# Editing a minibinder against a bacterial STAS domain protein

The target was a bacterial STAS domain-containing protein, and the starting design was an 86-residue minibinder.

Target sequence: MEINLESNGIKIKGNCVIQELKPLQKTMLDIVESERSSVELDLSGVEAIDTAGVQLLAVCRNNTLEKDKTFRIIAESAVVREALKITGLESMLEDTKNV

Starting design: SEEEEIIDELYNFLKEKGLLPEEGTLPYKTISNYITIHVRFSLHKGKSREEIIEIAKKTLLGMVEEAKKAKNDRDLIERILEQIDN

Structure prediction before any mutation:
């Protein structure tokens, strides 16, 4: 998994699966706890995602919103979009329209 | 539906043991998200009701136990996510 940290954003390439999530988990939680006002995710490079990967996204979003920050998935792969549809979390993709 | 029945059974499992966190709390939200995600992904993969419930019960007990040890929200999230197995 490749993780590229940008201004308020994270770009991810590779697999968001339980065996590879620890670096992403650390990075996302560090950003949520930082002085940054928003968390932006580019998930267009995500090739696979499992239960743990979807759970991490949901937890990050909830924690971000609880701190009065904005959360946005600015781009997603077909694999991520399908996983969010299957799990009923498609609203995570629509949050960009509410801000 | 089978999804709703499995989800209800998992919530009742926690309620009957007095382990379901208070609604609106971070432990509740995290556990609630896990139940929905796990059940939906597992059904999509064609897993049996019995397998879905067996895996979920083990994971949920681990999540509840680890949540009790958490010192703050970040620690809680990290502990709960470590309990997920596929």
């Amino acid at each position: 998994m490749e993780i590229n940290l940008e201004s308020n954003g994270i770009k991810i390439k590779g697999n968001c699966v339980i065996q590879e999530l620890k670096p992403l988990q650390k990075t996302m939680l560090d950003i949520v706890e930082s002085e940054r006002s928003s968390v932006e995710l580019d998930l267009s490079g995500v090739e696979a995602i499992d239960t743990a990967g979807v759970q991490l996204l949901a937890v990050c979003r909830n924690n971000t919103l609880e701190k009065d920050k904005t959360f946005r998935i600015i781009a997603e792969s077909a694999v991520v979009r399908e996983a969010l549809k299957i799990t009923g979390l498609e609203s995570m993709l629509e949050d960009t329209k509410n801000v | 539906s089978e999804e709703e029945e499995i989800i209800d059974e998992l919530y009742n499992f926690l309620k009957e043991k007095g382990l379901l966190p208070e609604e609106g709390t971070l432990p509740y939200k995290t556990i609630s998200n896990y139940i929905t995600i796990h059940v939906r992904f597992s059904l999509h993969k064609g897993k049996s009701r019995e397998e879905i419930i067996e895996i979920a019960k083990k994971t949920l007990l681990g999540m509840v136990e680890e949540a009790k040890k958490a010192k703050n929200d970040r620690d809680l999230i990290e502990r709960i996510l470590e309990q997920i197995d596929n």

All structures and changes in binding came from computation, with nothing measured.

The binder lay against a mostly helical face of the target. Along its helix 2, Ile37, Arg40, Phe41 and His44 covered the area around target Thr51, Val54, Ile86 and Thr87. Along its helix 4, Arg74, Ile77, Glu78 and Leu81 met the area around target Gln25, Leu29, Glu33 and Val59. Both helices touched target Gln55. Each variant was made from, and compared with, the best design up to that point, called the parent sequence.

## 1. N33M/N86L

Binder Asn33, in helix 2, grazed target Gln55, Ala58 and Asn62, while the binder's terminal Asn86 had no lasting contact. In predicted standing, N33M/N86L roughly matched the parent sequence and was not kept.

Met33 settled against target Gln55, Ala58 and Val59, and Leu86 against target Ile18. Two losses may have offset this: binder Tyr34's backbone hydrogen bond to target Gln55, and binder Arg40's contact with target Ile86.

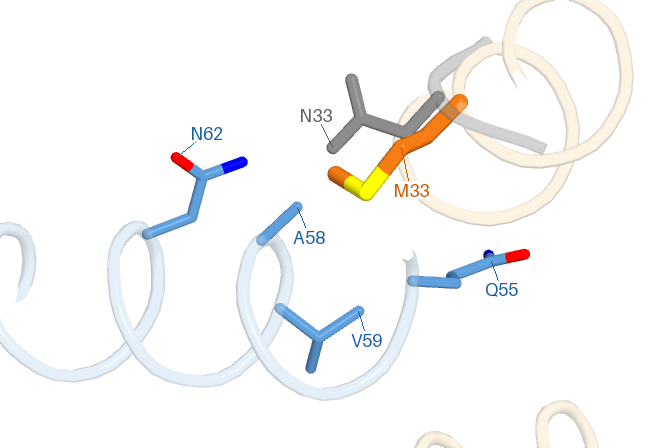
N33M beside target Gln55, Ala58, Val59 and Asn62, with the old side chain gray, the new one orange and target residues blue. The close-ups each come from a single predicted structure, whose polar contacts are dashed; the discussion ignores those that don't recur across predictions.

## 2. R74L/N86Y

Binder Arg74 rested on target Leu29 and formed salt bridges with target Asp30 and Glu33; binder Asn86 lay free. There was reason to expect weaker binding from R74L/N86Y, and it was dropped.

Leu74 held only target Leu29, and Tyr86 merely brushed target Ile18. The missing salt bridges were the likely cost, though neither edit was tested alone.

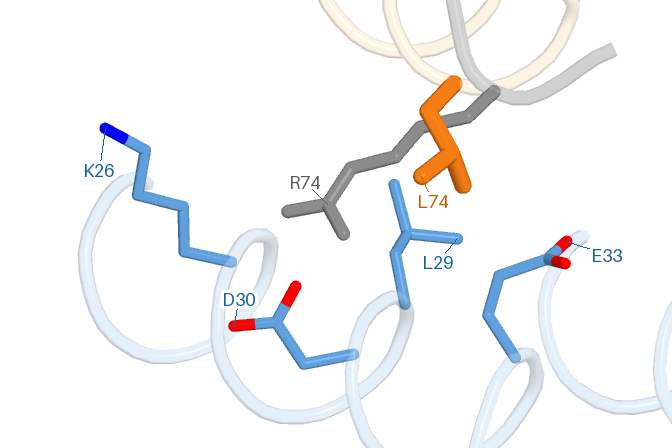
R74L with target Lys26, Leu29, Asp30 and Glu33.

## 3. T30L/N33S

In helix 2, binder Thr30 made a backbone hydrogen bond to target Gln55, which binder Asn33 touched lightly. The T30L/N33S variant was predicted to keep about the same affinity, so the parent sequence stayed.

Leu30 preserved the backbone bond, which needs no particular side chain, and Ser33 added a hydrogen bond to target Gln55. Neither this nor some repacking along helix 4 appeared to bring a net benefit.

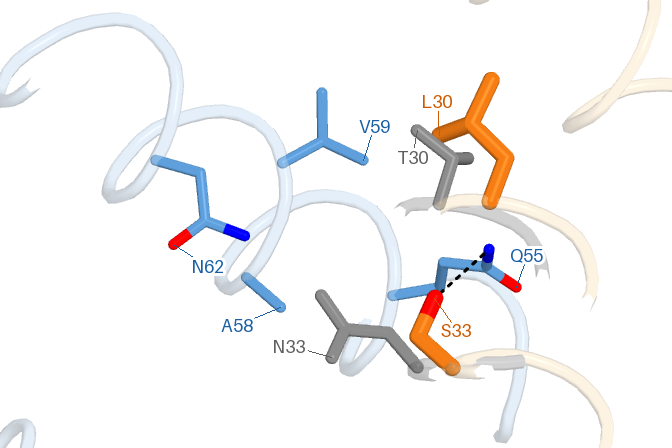
T30L/N33S with target Gln55, Ala58, Val59 and Asn62.

## 4. R74E

This edit reversed the charge of binder Arg74, the partner of target Asp30 and Glu33. Modelled binding after R74E moved downward, and the edit was discarded.

Glu74 still lay on target Leu29 but formed neither salt bridge. Made alone, the edit suggested that this acidic patch preferred a positive partner to a negative one.

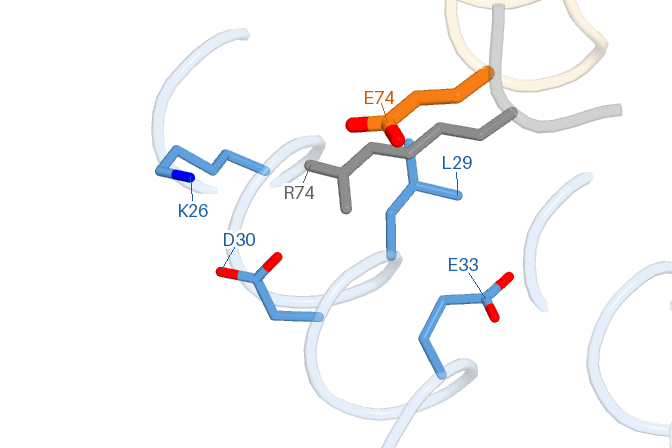
R74E with target Lys26, Leu29, Asp30 and Glu33.

## 5. N33D/F41M

Binder Asn33 sat loosely by target Asn62, while binder Phe41 spread over target Asp50, Thr51, Val54, Ala83, Ile86 and Thr87. N33D/F41M was computed to be a probable improvement and became the parent sequence.

Asp33 hydrogen-bonded to target Asn62, whose amide is a natural donor for a carboxylate. Met41 covered less, touching target Asp50, Ala83 and Thr87. The new bond, an easier fit for flexible methionine, or both could have been responsible.

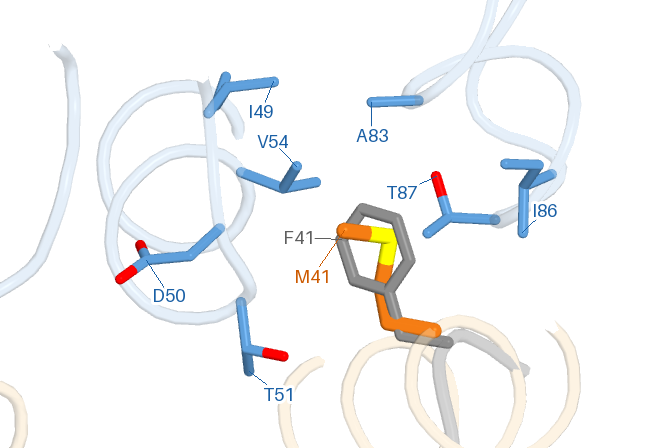
F41M with target Asp50, Thr51, Val54, Ala83, Ile86 and Thr87.

## 6. I37Q/R40A

Binder Ile37 nestled among target Thr51, Val54, Gln55, Thr87 and Leu89. Binder Arg40 lay across target Ile86 and Thr87, hydrogen-bonding to the latter's backbone. The predicted grip of I37Q/R40A loosened greatly, and it was dropped.

The binder adopted a different pose, with Gln37 by target Val17 and Ile18 and Ala40 lacking a stable partner. Putting a polar amide at a largely nonpolar site and removing the arginine could each have undermined the original fit.

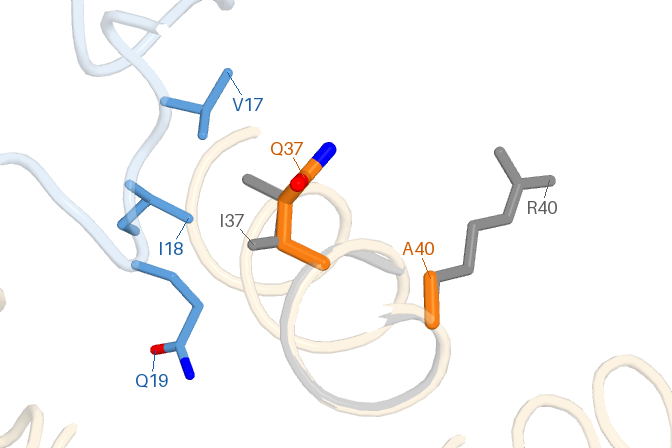
I37Q/R40A with target Val17, Ile18 and Gln19, the old binder overlaid on the new pose.

## 7. H44R

Binder His44, late in helix 2, leaned on target Ile86. Set against the parent sequence, H44R came out about level in the prediction and was not kept.

Arg44 retained that contact and formed a salt bridge with target Glu82, while binder Tyr34 left target Thr51. A bridge at the interface edge may have been worth little because water competes for the charges.

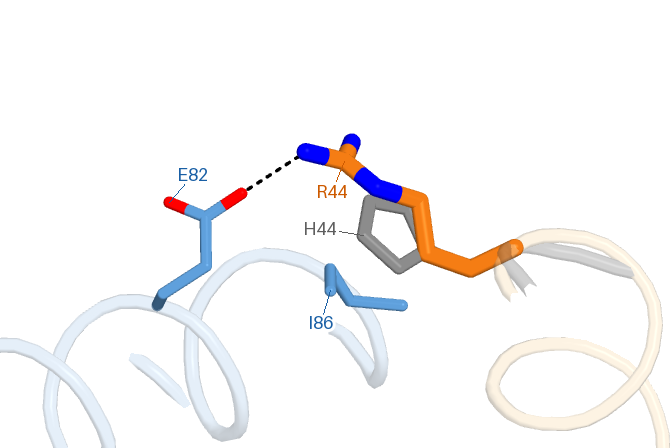
H44R with target Glu82 and Ile86.

## 8. R74N/D85F

Binder Arg74 paired with target Asp30 and Glu33, whereas Asp85, in the binder's tail, had no consistent partner. R74N/D85F was expected to make binding neither stronger nor weaker, and the parent sequence stood.

Asn74 traded the salt bridges for a hydrogen bond to target Glu33, and Phe85 reached target Ile18, Leu21 and Ala52. Helix 2 contacts also changed. The polar bond or the new hydrophobic packing may have compensated for the arginine.

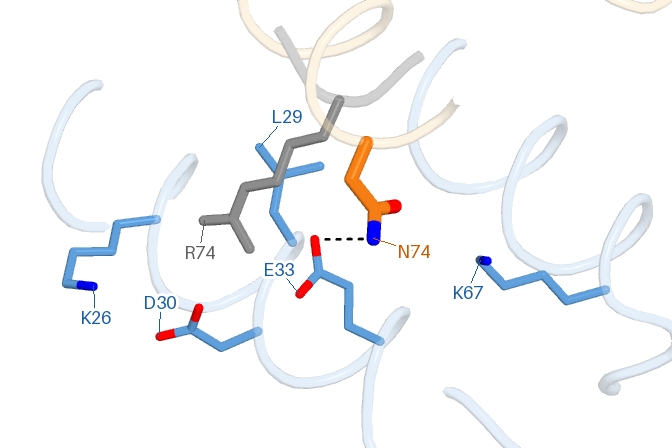
R74N with target Lys26, Leu29, Asp30, Glu33 and Lys67.

## 9. I37R

Arginine replaced binder Ile37, which sat against target Val54, Leu89 and their neighbours. The I37R variant was predicted to suffer a large loss of affinity and was rejected.

No reliable pose emerged, so new contacts could not be assigned. A long, charged side chain probably could not be buried where isoleucine had fitted.

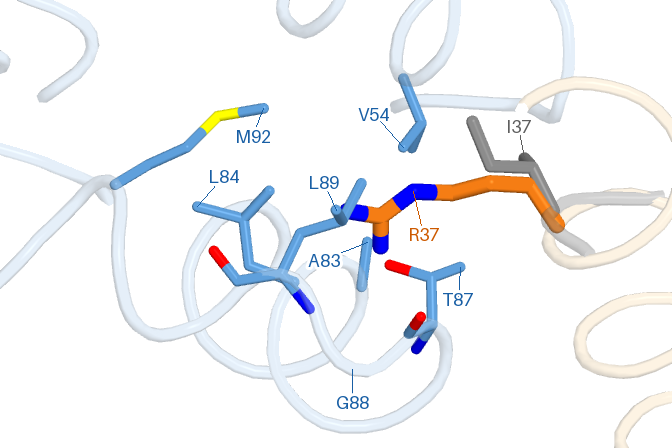
I37R overlaid on the earlier pose, with target Val54, Ala83, Thr87 and Leu89.

## 10. I37L/I77K

Binder Ile37 occupied the site around target Val54, and binder Ile77 rested on target Leu29 and Val59. Per the model, binding after I37L/I77K moved sharply downward, and both edits were discarded.

Leu37 kept target Val54, Gln55 and Thr87 but missed Thr51 and Leu89. Lys77 left target Leu29 and hydrogen-bonded to target Asn63 and, through a backbone bond, Gln25. Binder Asp33 and Tyr34 lost their hydrogen bonds to the target. Leucine's different branching, a charge on a nonpolar patch, or both may have done the damage.

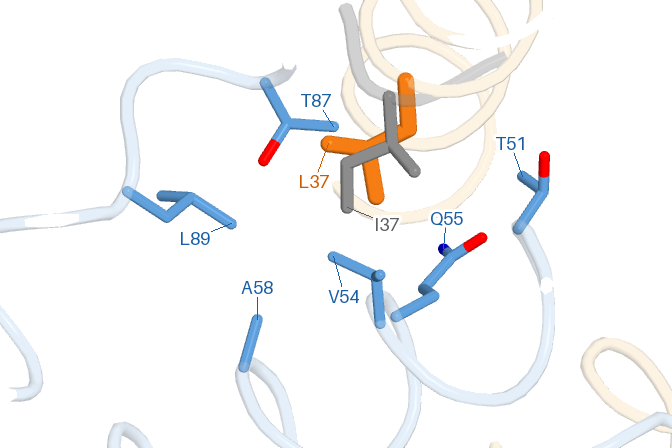
I37L with target Thr51, Val54, Gln55, Ala58, Thr87 and Leu89.

## 11. M41R

Binder Met41 touched target Asp50, Ala83 and Thr87. M41R was modelled as a probable severe impairment and was dropped.

Rather than pairing with nearby target Asp50, Arg41 formed a salt bridge with target Glu20 in a different pose. Having accepted phenylalanine and methionine, the original site seemed to need nonpolar packing despite its acidic neighbour.

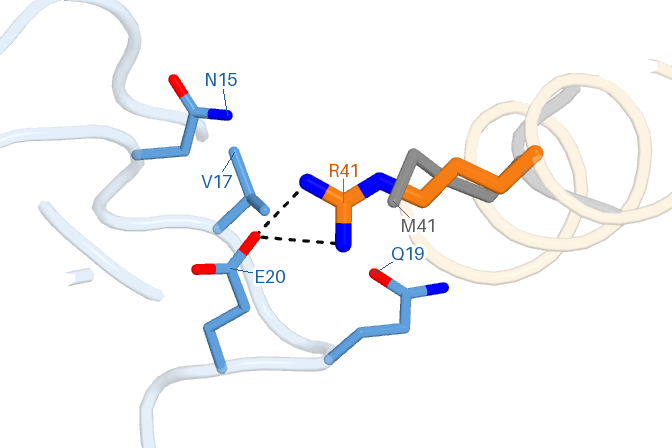
M41R with target Asn15, Val17, Gln19 and Glu20, the old binder overlaid on the new pose.

## 12. R74F/E78I

Binder Arg74 and Glu78 both touched target Leu29, with the arginine also bridging to target Asp30 and Glu33. The computed grip of R74F/E78I loosened, so the parent sequence remained.

The pose shifted. Phe74 lodged among target residues including Met28, Leu29, Leu56 and Val59, and Ile78 met target Leu21, Lys22 and Gln25. This broad packing apparently did not repay the lost salt bridges and the disturbed contacts of binder Ile77 and Leu81.

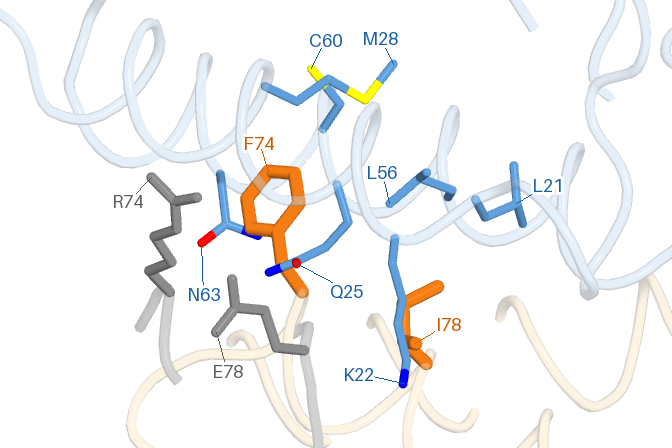
R74F/E78I with target Leu21, Lys22, Gln25, Met28 and Leu56, the old binder overlaid on the new pose.

## 13. I37K

Lysine replaced binder Ile37 amid target Thr51, Val54 and Leu89. In predicted binding, I37K underperformed the parent sequence by a wide margin and was rejected.

The binder could not be placed with confidence. As with arginine, the likely obstacle was stripping water from a charge to fit it into a largely nonpolar site.

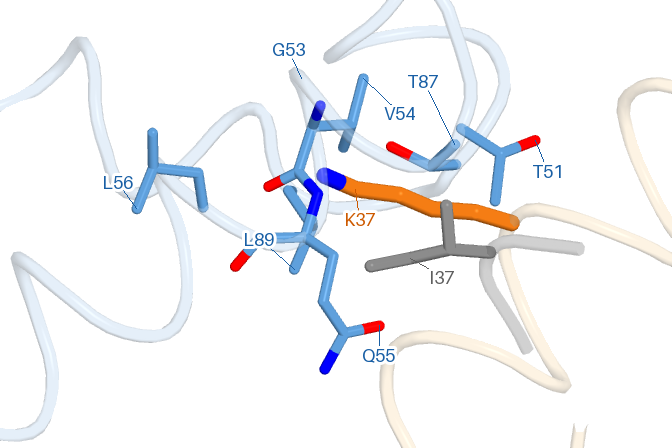
I37K overlaid on the earlier pose, with target Thr51, Val54, Gln55, Thr87 and Leu89.

## 14. E82W

Binder Glu82, in helix 4, formed a salt bridge with target Lys22. There was reason to expect little change in binding from E82W, and it was not kept.

Trp82 lay against target Ile18 and Lys22, and binder Leu81 gained target Ala52. Packing seemed to replace the charge pair at about equal value.

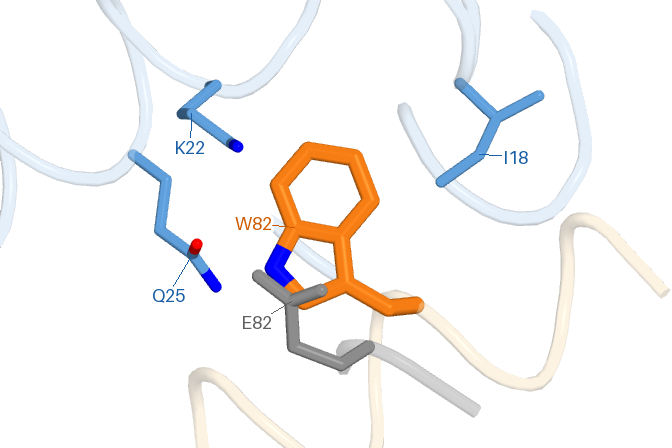
E82W with target Ile18, Lys22 and Gln25.

## 15. E78D

This edit shortened binder Glu78, which leaned on target Leu29. The E78D variant was predicted to roughly retain the affinity of the parent sequence, which stayed in place.

Asp78 hydrogen-bonded to target Gln25 instead, and binder Lys29 picked up target Asn62. It looked like an even exchange of modest contacts.

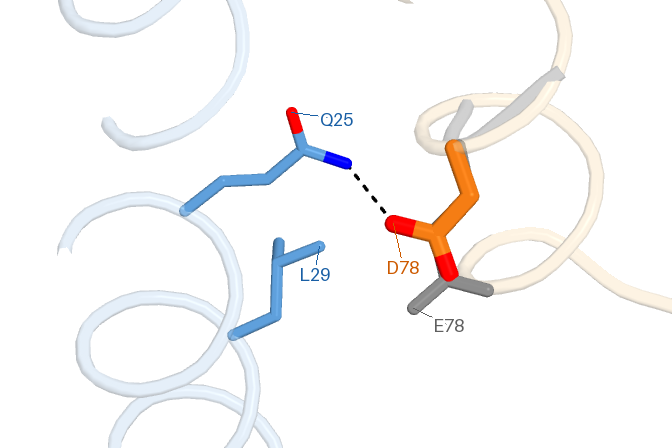
E78D with target Gln25 and Leu29.

## 16. L81M

Binder Leu81, in helix 4, sat against target Gln25 and Gln55. Modelled binding after L81M moved upward, and the edit joined the parent sequence.

Met81 kept both contacts and also reached target Leu56. Binder Ile77 gained target Asn63, while binder Tyr34 lost target Thr51. The longer, unbranched side chain probably helped by reaching hydrophobic surface that leucine had missed in the parent sequence.

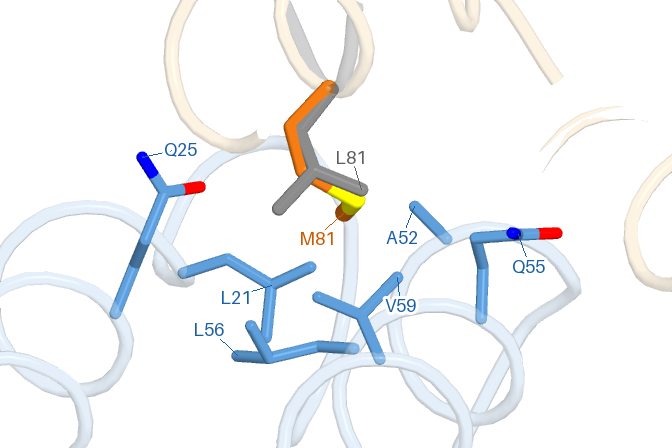
L81M with target Leu21, Gln25, Ala52, Gln55, Leu56 and Val59.

## 17. V39T/D85P

Neither binder Val39, in helix 2, nor binder Asp85, in the tail, touched the target consistently. V39T/D85P was a probable improvement by prediction and was carried forward.

Thr39 remained off the interface, and Pro85 only skimmed target Ile18, so their own contacts did not explain the gain. Elsewhere, binder Thr30, Tyr34 and Ile84 gained packing against target Val59, Gln55 and Ile18, respectively. Proline may have steadied the tail, but its effect was not isolated.

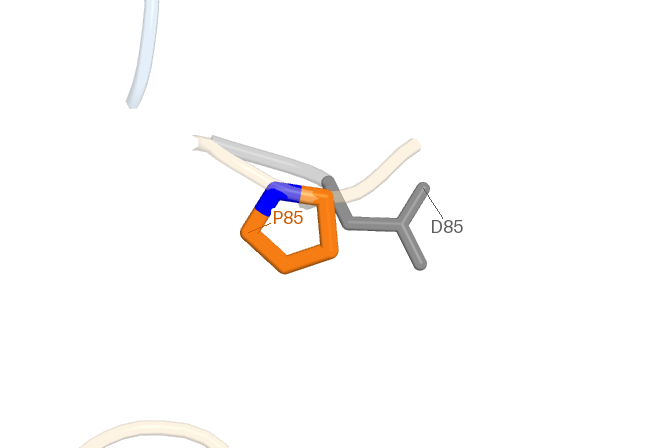
D85P, with no target residue close enough to be drawn.

## The final design and what the target favored

The best design carried N33D/V39T/F41M/L81M/D85P. It was predicted to bind far better than the start, and its interface was modelled with confidence.

Final sequence: SEEEEIIDELYNFLKEKGLLPEEGTLPYKTISDYITIHTRMSLHKGKSREEIIEIAKKTLLGMVEEAKKAKNDRDLIERIMEQIPN

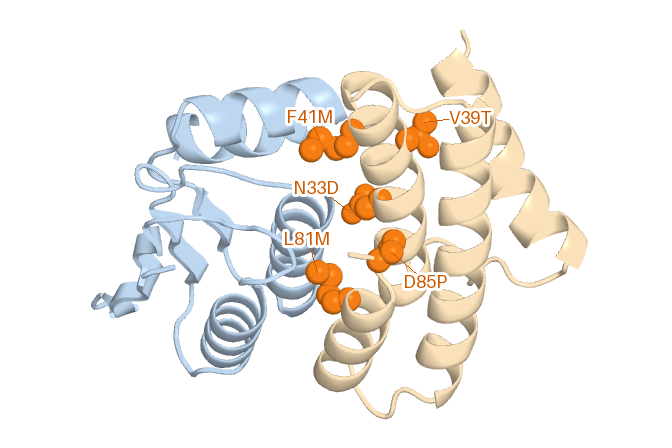
The final complex, with the target pale blue, the binder pale orange and side chains that differ from the start as orange spheres.

The predictions favored a nonpolar core on binder helix 2, with Ile37 against target Val54 and Leu89, and Met41 by target Thr87. Every variant that replaced Ile37 fared far worse, although glutamine and leucine were tried only alongside other edits. On binder helix 4, they favored flexible Met81 reaching target Leu56, the only gain traced to a single edit, while Ile77 remained over target Leu29 and Val59.

Around that core, the favored design kept matched polar partners: binder Arg74 with target Asp30 and Glu33, binder Asp33 with target Asn62, binder Arg40 with the backbone of target Thr87, and backbone hydrogen bonds from binder Thr30 and Tyr34 to target Gln55. Binder Thr39 and Pro85 were supported only as a pair, as were Asp33 and Met41. Binder positions 44, 78 and 82 each tolerated a single edit without benefit.

The predictions argued against positive charge at binder positions 37 and 41, against acidic or hydrophobic replacements for Arg74, and against assuming that extra contacts mean tighter binding.